The starting design was a 66-residue, three-helix minibinder directed at a peptidoglycan-binding LysM protein from Cellvibrionaceae, possibly a single domain of it.

Target sequence: MLEFSIKPRLCVLSAGEEVCRDTLEVRWSADRARSLCLYRADDDQPLRCWEQATKGSFNFELSARATTRFQLREQGAGEPLGQQDFRVVHEERKYRHPRRNPWSFF

Starting binder sequence: PYYYRRFLREMERIRELLERQLGEYDFEMLREYFYRKVYRYFDDERELEEVLERFERRYRRRRRRQ

Here is the predicted structure of the unmutated complex.
Amino acid sequence: MLEFSIKPRLCVLSAGEEVCRDTLEVRWSADRARSLCLYRADDDQPLRCWEQATKGSFNFELSARATTRFQLREQGAGEPLGQQDFRVVHEERKYRHPRRNPWSFF
Amino acid sequence: PYYYRRFLREMERIRELLERQLGEYDFEMLREYFYRKVYRYFDDERELEEVLERFERRYRRRRRRQ
Repeated sequence: MLEFSIKPRLCVLSAGEEVCRDTLEVRWSADRARSLCLYRADDDQPLRCWEQATKGSFNFELSARATTRFQLREQGAGEPLGQQDFRVVHEERKYRHPRRNPWSFF
Repeated sequence: PYYYRRFLREMERIRELLERQLGEYDFEMLREYFYRKVYRYFDDERELEEVLERFERRYRRRRRRQ
């Protein structure tokens, strides 16, 4: 059993913004010791590796223009042990009226 | 209250955006997004959690009706 999470996992880009910039927190835990690495799915270079660990965490700066898939891979395994997406969506351009409350940034 | 209705409207707007661009998504993704955006405007996190819980119940009722 492996648990794998990233935070945040959603970015909503405003009109005119092209890049999500954030610090991602990756966490994982397993029911037994594992030697595994964290990867972006499209990249053969690992972001971080752990040796004989039952859990791990890692914070890093992410710049993303589109949904980015992350995987935990064990050495010699054919399939990743876990997968999580950092999702990127774009707000549509909208007609807006003035707002008069402290929550107007919504 | 006035701010509650506006908060719910914004949550529904983002929910529709996620559904359109991502297809199916779980409610926890939406909760995490709004929590991160608004937590500093609540003096008490319990109030924020109550608002999110009310929205979740409303969302679940809509799905059952289809």

Every structure and outcome described here was computed, and no binding measurements were involved.

Helix 1 of the binder laid Leu17, Leu18, Gln21 and Leu22 around Val89 on a target strand. Helix 2 covered target Leu10 with Met29 and Tyr33. Salt bridges bordered this patch, and several aromatic binder residues met Trp103, Phe105 and Phe106 in the target's C-terminal tail.

## Variant 1

The binder received arginine in place of Leu22, aspartate in place of Glu28 and tyrosine in place of Phe34. On the target, the leucine had rested against Arg87 and Val89, the glutamate had grazed Arg9, and the phenylalanine had met Phe106. The variant underperformed in silico, so the starting design remained the current lead. No reliable pose emerged, perhaps because the new arginine brought positive charge beside target Arg87.

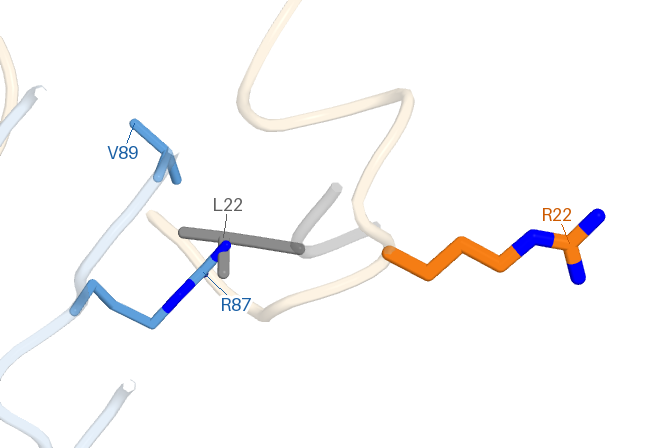
Arginine (orange) in place of Leu22 (gray), with target Arg87 and Val89 in blue. In every panel, a dashed line is a polar contact in that particular model; some don't hold up in repeat predictions, and the text doesn't count them.

## Variant 2

This variant had methionine in place of Leu17, which had lain along target Val89, His90 and Glu91, and glutamine in place of Arg36, which had touched target Pro8 and paired with Asp22. The result was a predicted loss. The pose shifted, with Met17 meeting target Val12 and Glu91 and Gln36 finding no steady partner. A neutral amide cannot form a salt bridge, which may have contributed.

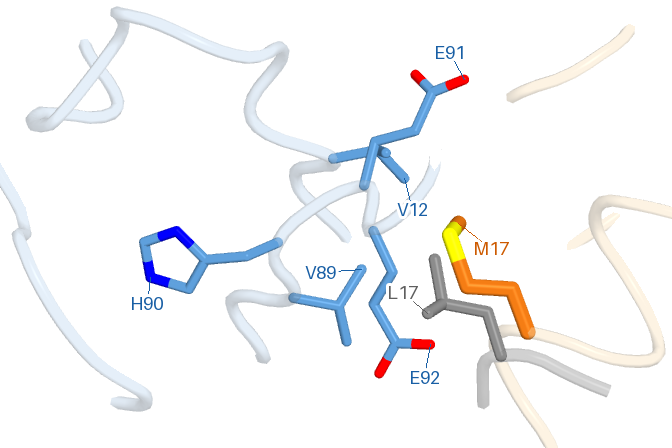
Methionine in place of Leu17, with target Val12, Val89, His90, Glu91 and Glu92.

## Variant 3

Helix 1 took tyrosine in place of Phe7 and arginine in place of Glu10, both of which had contacted target Phe106. Helix 2 took valine in place of Met29, which had covered target Leu10 and Arg87. The variant outperformed the starting design in silico and became the current lead.

Tyr7 had no steady contact, Arg10 paired with target Glu91, and Val29 added target Arg9 to methionine's partners. Binder Ile14 reached target Val12, while binder Arg13, Asp26 and Phe42 lost their interactions with target Glu91, Arg9 and Trp103, respectively. The charge reversal and the compact valine may have seated the helices better on the strands, although no mutation was tested alone.

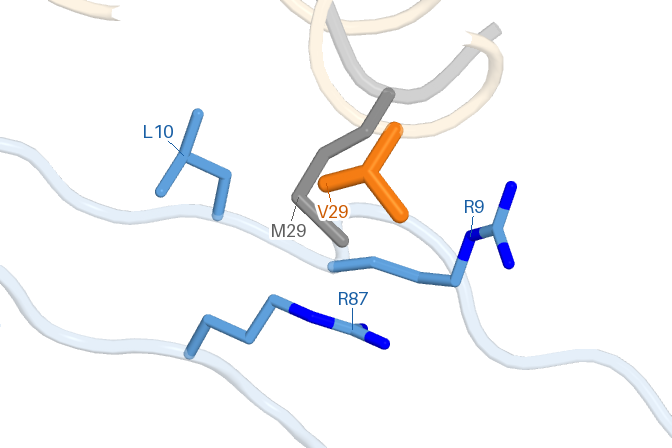
Valine in place of Met29, with target Arg9, Leu10 and Arg87.

## Variant 4

The mutations were phenylalanine in place of Leu18, glutamine in place of Arg20 and aspartate in place of Glu32. The leucine had sat against target Leu10 and Val89, and the charged residues had paired with target Glu92 and Arg9, respectively. A large predicted loss followed, with no dependable pose. Crowding by the ring and disruption of the two salt bridges were both plausible causes.

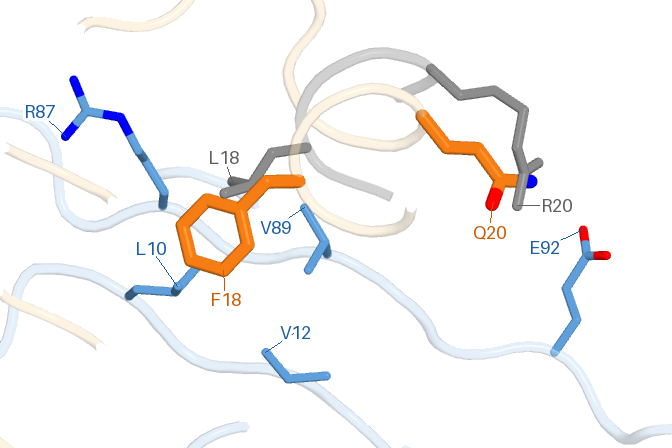
Phenylalanine in place of Leu18 and glutamine in place of Arg20, overlaid on the lead's pose with target Leu10, Val89 and Glu92.

## Variant 5

Isoleucine in place of Leu17 was combined with tyrosine in place of both Leu18 and Val29. Together, the original residues had covered target Arg9, Leu10, Arg87 and Val89 through Glu91. The variant underperformed by a wide margin in silico and could not be placed with confidence. Two bulky phenolic rings may have fitted poorly where aliphatic side chains had sufficed.

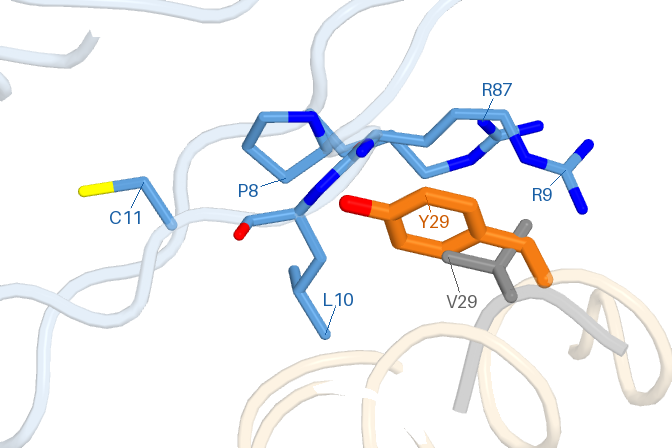
Tyrosine in place of Val29, overlaid on the lead's pose with target Arg9, Leu10 and Arg87.

## Variant 6

Helix 1 carried arginine in place of Leu18, alanine in place of Arg20 and methionine in place of Gln21. Leu18 had contacted target Leu10 and Val89, Arg20 had paired with target Glu92, and Gln21 had lain against target Val89 and His90, hydrogen-bonding to the latter's backbone. The predicted loss was large, and the pose uncertain. Placing charge in a hydrophobic patch while removing two polar links was probably costly.

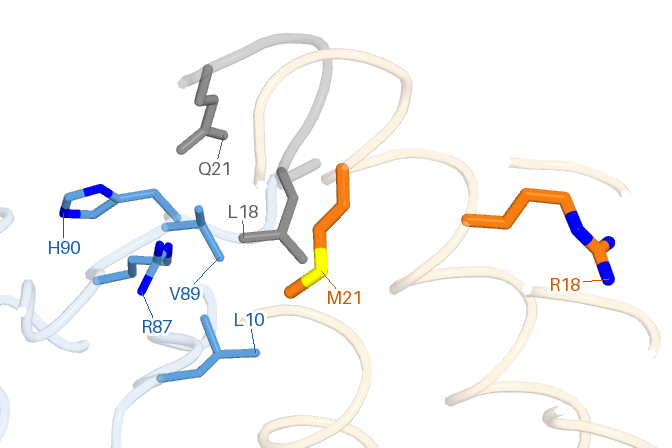
Arginine in place of Leu18 and methionine in place of Gln21, overlaid on the lead's pose with target Leu10, Val89 and His90.

## Variant 7

Glutamate in place of Arg5 and leucine in place of Met11 altered two helix 1 positions without steady target contact. The pair gave a predicted gain and was carried forward as the current lead. Neither new residue engaged the target, and binder Leu18 lost contact with target Val89, so the contacts did not explain the gain.

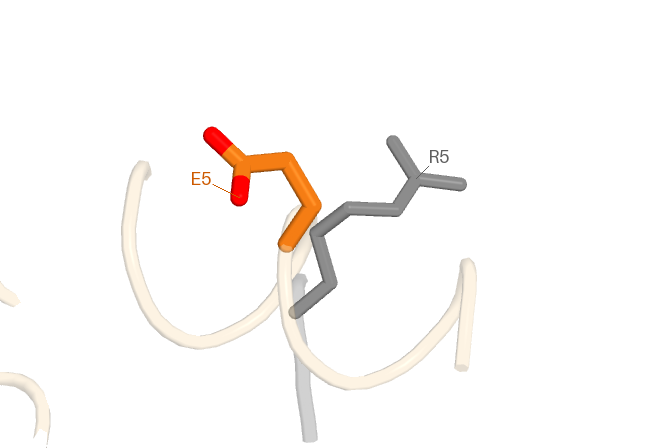
Glutamate in place of Arg5, with no target residue close enough to draw.

## Variant 8

The binder received methionine in place of Arg20, isoleucine in place of Glu28 and leucine in place of Tyr33. In the current lead, the first two positions only brushed target Glu92 and Arg9, whereas the tyrosine covered target Leu10 and Val12. The variant underperformed heavily in silico and lacked a reliable pose. Removal of the ring was the likeliest cause, given how little the other two had touched.

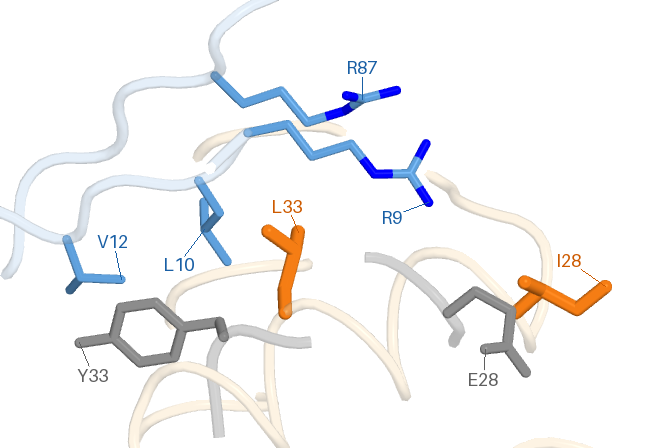
Leucine in place of Tyr33 and isoleucine in place of Glu28, overlaid on the lead's pose with target Arg9, Leu10 and Val12.

## Variant 9

Lysine in place of Tyr33 again changed the residue over target Leu10 and Val12. It came with aspartate in place of both Glu16 (helix 1) and Glu49 (helix 3), neither a steady contact. The outcome was a large predicted loss, with no trustworthy placement. A flexible, charged lysine was probably a poor substitute for a ring on this nonpolar surface.

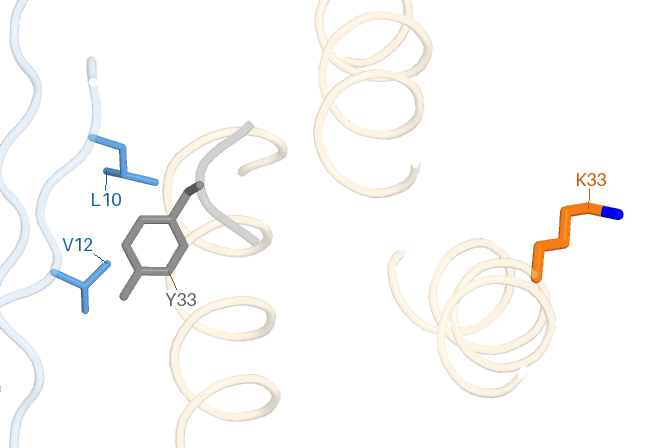
Lysine in place of Tyr33, overlaid on the lead's pose with target Leu10 and Val12.

## Variant 10

This variant had asparagine in place of Gln21, the hydrogen-bond partner of target His90, and glutamine in place of Val29, which had nestled against target Arg9, Leu10 and Arg87. It greatly underperformed the current lead in silico, and its pose was unresolved. Asparagine, one methylene shorter, may have missed the target backbone, while glutamine put a polar group at a packing site.

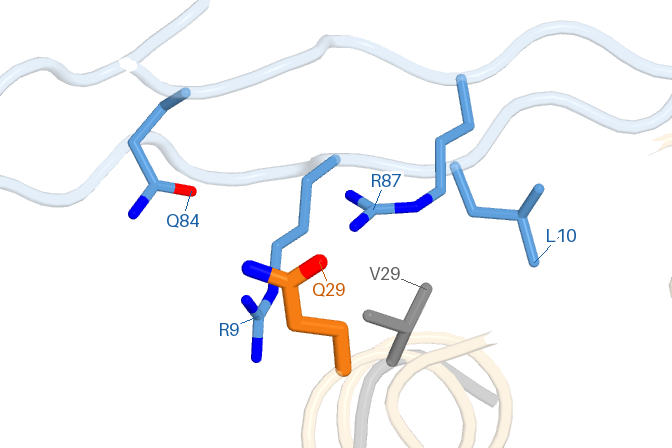
Glutamine in place of Val29, overlaid on the lead's pose with target Arg9, Leu10, Gln84 and Arg87.

## Variant 11

Aspartate in place of Leu17 accompanied asparagine in place of Glu32 and glutamine in place of Arg36. The leucine had touched target Val89 and Glu91, and the other two had formed salt bridges with target Arg9 and Asp22. A large predicted loss resulted, without a credible pose. Likely causes included repulsion from target Glu91 and removal of both helix 2 charge pairs.

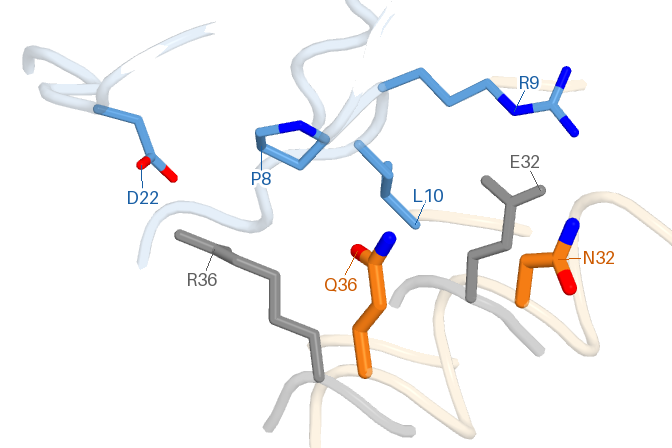
Glutamine in place of Arg36 and asparagine in place of Glu32, overlaid on the lead's pose with target Pro8, Arg9 and Asp22.

## Variant 12

Helix 1 took arginine in place of Tyr4, glutamate in place of Arg13 and methionine in place of Leu18. Tyr4 had lacked a steady partner, Arg13 had skimmed target Glu91 and Glu92, and Leu18 had rested on target Leu10. In silico, the variant underperformed severely and gave no dependable pose. The acidic target loop may have repelled the glutamate, or methionine may have fitted less snugly.

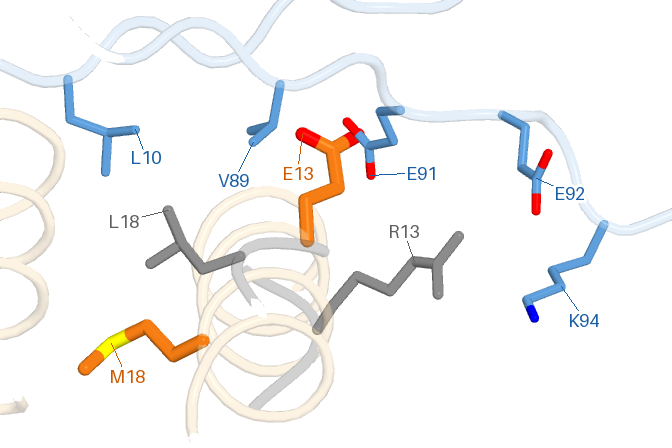
Methionine in place of Leu18 and glutamate in place of Arg13, overlaid on the lead's pose with target Leu10, Val89, Glu91 and Glu92.

## Variant 13

The mutations were lysine in place of Arg10, which had paired with target Glu91, and leucine in place of Ile14, which had contacted target Val12. They produced a large predicted loss. Lys10 held no steady contact, and Leu14 only grazed target Val12. Binder Leu18 regained target Val89, but binder Val29 lost target Arg9 and Arg87. Charge and hydrophobicity were conserved, suggesting that reach or shape mattered at one or both sites.

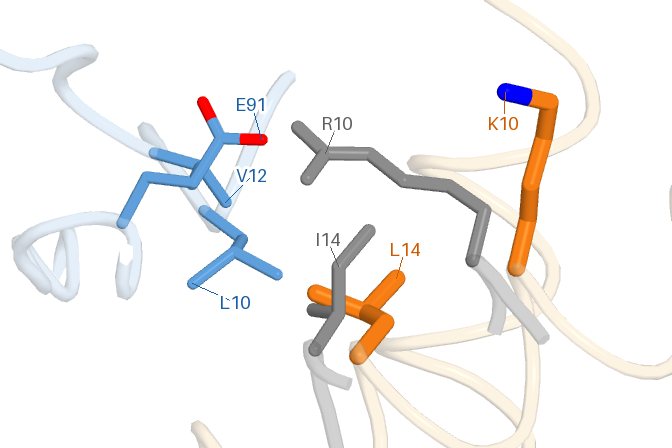
Lysine in place of Arg10 and leucine in place of Ile14, with target Leu10, Val12 and Glu91.

## Variant 14

Methionine in place of Leu17 was now joined by lysine in place of Arg20 and glutamine in place of Glu28. The leucine had lain against target Val89 and Glu91, while the others had lightly touched target Glu92 and Arg9. The variant underperformed sharply in silico, with no reliable pose. Together with variant 2, this suggested a preference for leucine at position 17, though neither isolated it.

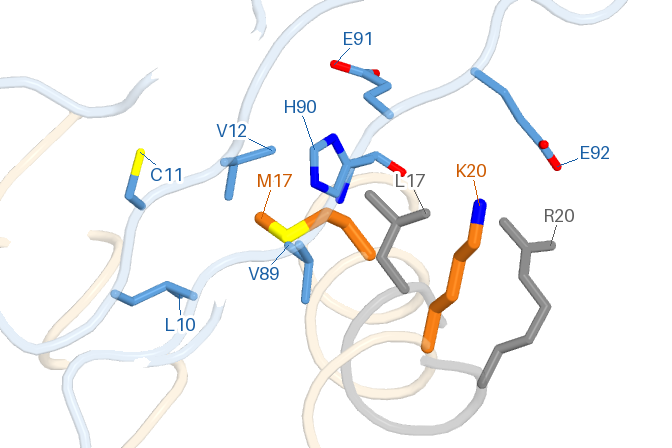
Methionine in place of Leu17 and lysine in place of Arg20, overlaid on the lead's pose with target Val12, Val89, Glu91 and Glu92.

## Variant 15

The binder received isoleucine in place of Leu8 in helix 1, alanine in place of Val38 in helix 2 and alanine in place of Asp43 in the following loop. None of these positions had steady target contact in the current lead. The variant outperformed that lead in silico and replaced it. The new residues also stayed off the target, but binder Arg36 gained a hydrogen bond to the backbone of target Leu10, possibly through a small adjustment of helix 2.

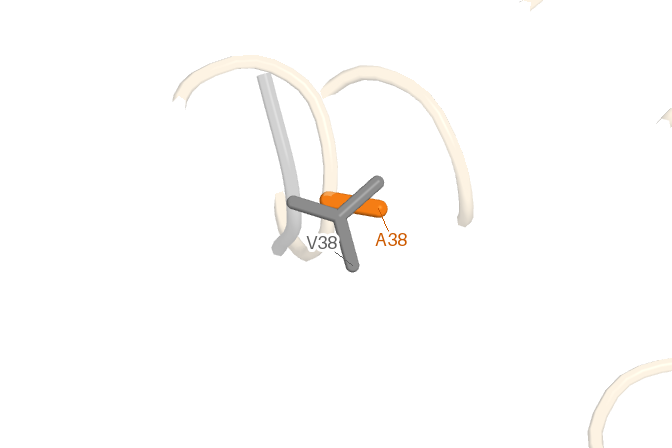
Alanine in place of Val38, with no target residue close enough to draw.

## Variant 16

Alanine in place of Arg15 (helix 1) was combined with phenylalanine in place of both Tyr25 (a loop) and Leu52 (helix 3). None had steadily contacted the target. The variant performed about the same in silico, and the current lead was retained. The new side chains also lacked steady contacts, consistent with the neutral result.

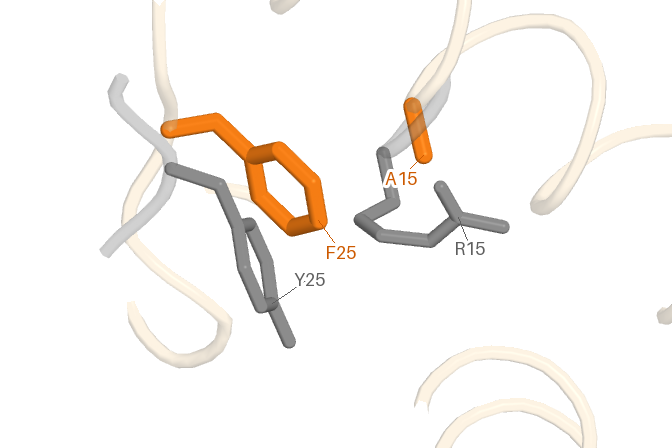
Alanine in place of Arg15 and phenylalanine in place of Tyr25, with no target residue close enough to draw.

## The final design

Variant 15 was the best design, combining the mutations of variants 3, 7 and 15 for a large predicted gain over the start and a confidently modelled interface.

Final binder sequence: PYYYERYIRRLERIRELLERQLGEYDFEVLREYFYRKAYRYFADERELEEVLERFERRYRRRRRRQ

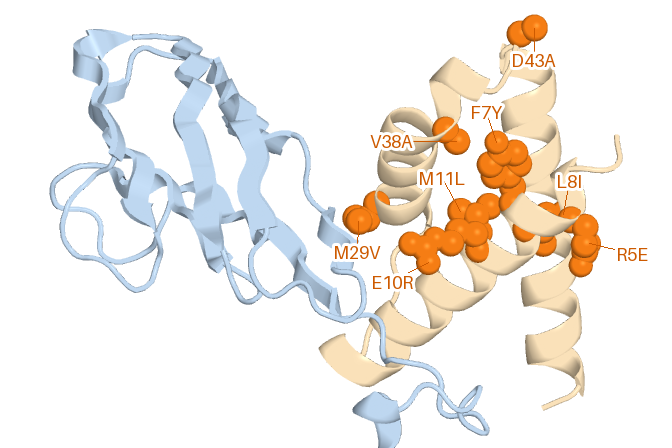
The final complex, with the target in pale blue, the binder in pale orange and side chains that differ from the start as orange spheres.

The predictions favored a hydrophobic center over target Leu10, Val12 and Val89, supplied by the binder's aliphatic Ile14, Leu17, Leu18, Leu22 and Val29 and its aromatic Tyr33. Around it, they favored long side chains of complementary charge: binder Arg10, Arg20 and Arg36 opposite target Glu91, Glu92 and Asp22, and binder Glu32 opposite target Arg9. Binder Gln21 and Arg36 added hydrogen bonds to the target backbone. Steady contact with the target's aromatic tail appeared dispensable, and two of the gains came from mutations outside the interface.

Because mutations always came in groups, individual preferences remained inferences. The predictions disfavored variants that put charge or additional bulky rings in the hydrophobic center, removed the ring of binder Tyr33, or shortened or neutralized the binder's hydrogen-bonding and salt-bridging residues. Even variants with conservative replacements at these interface positions underperformed in silico.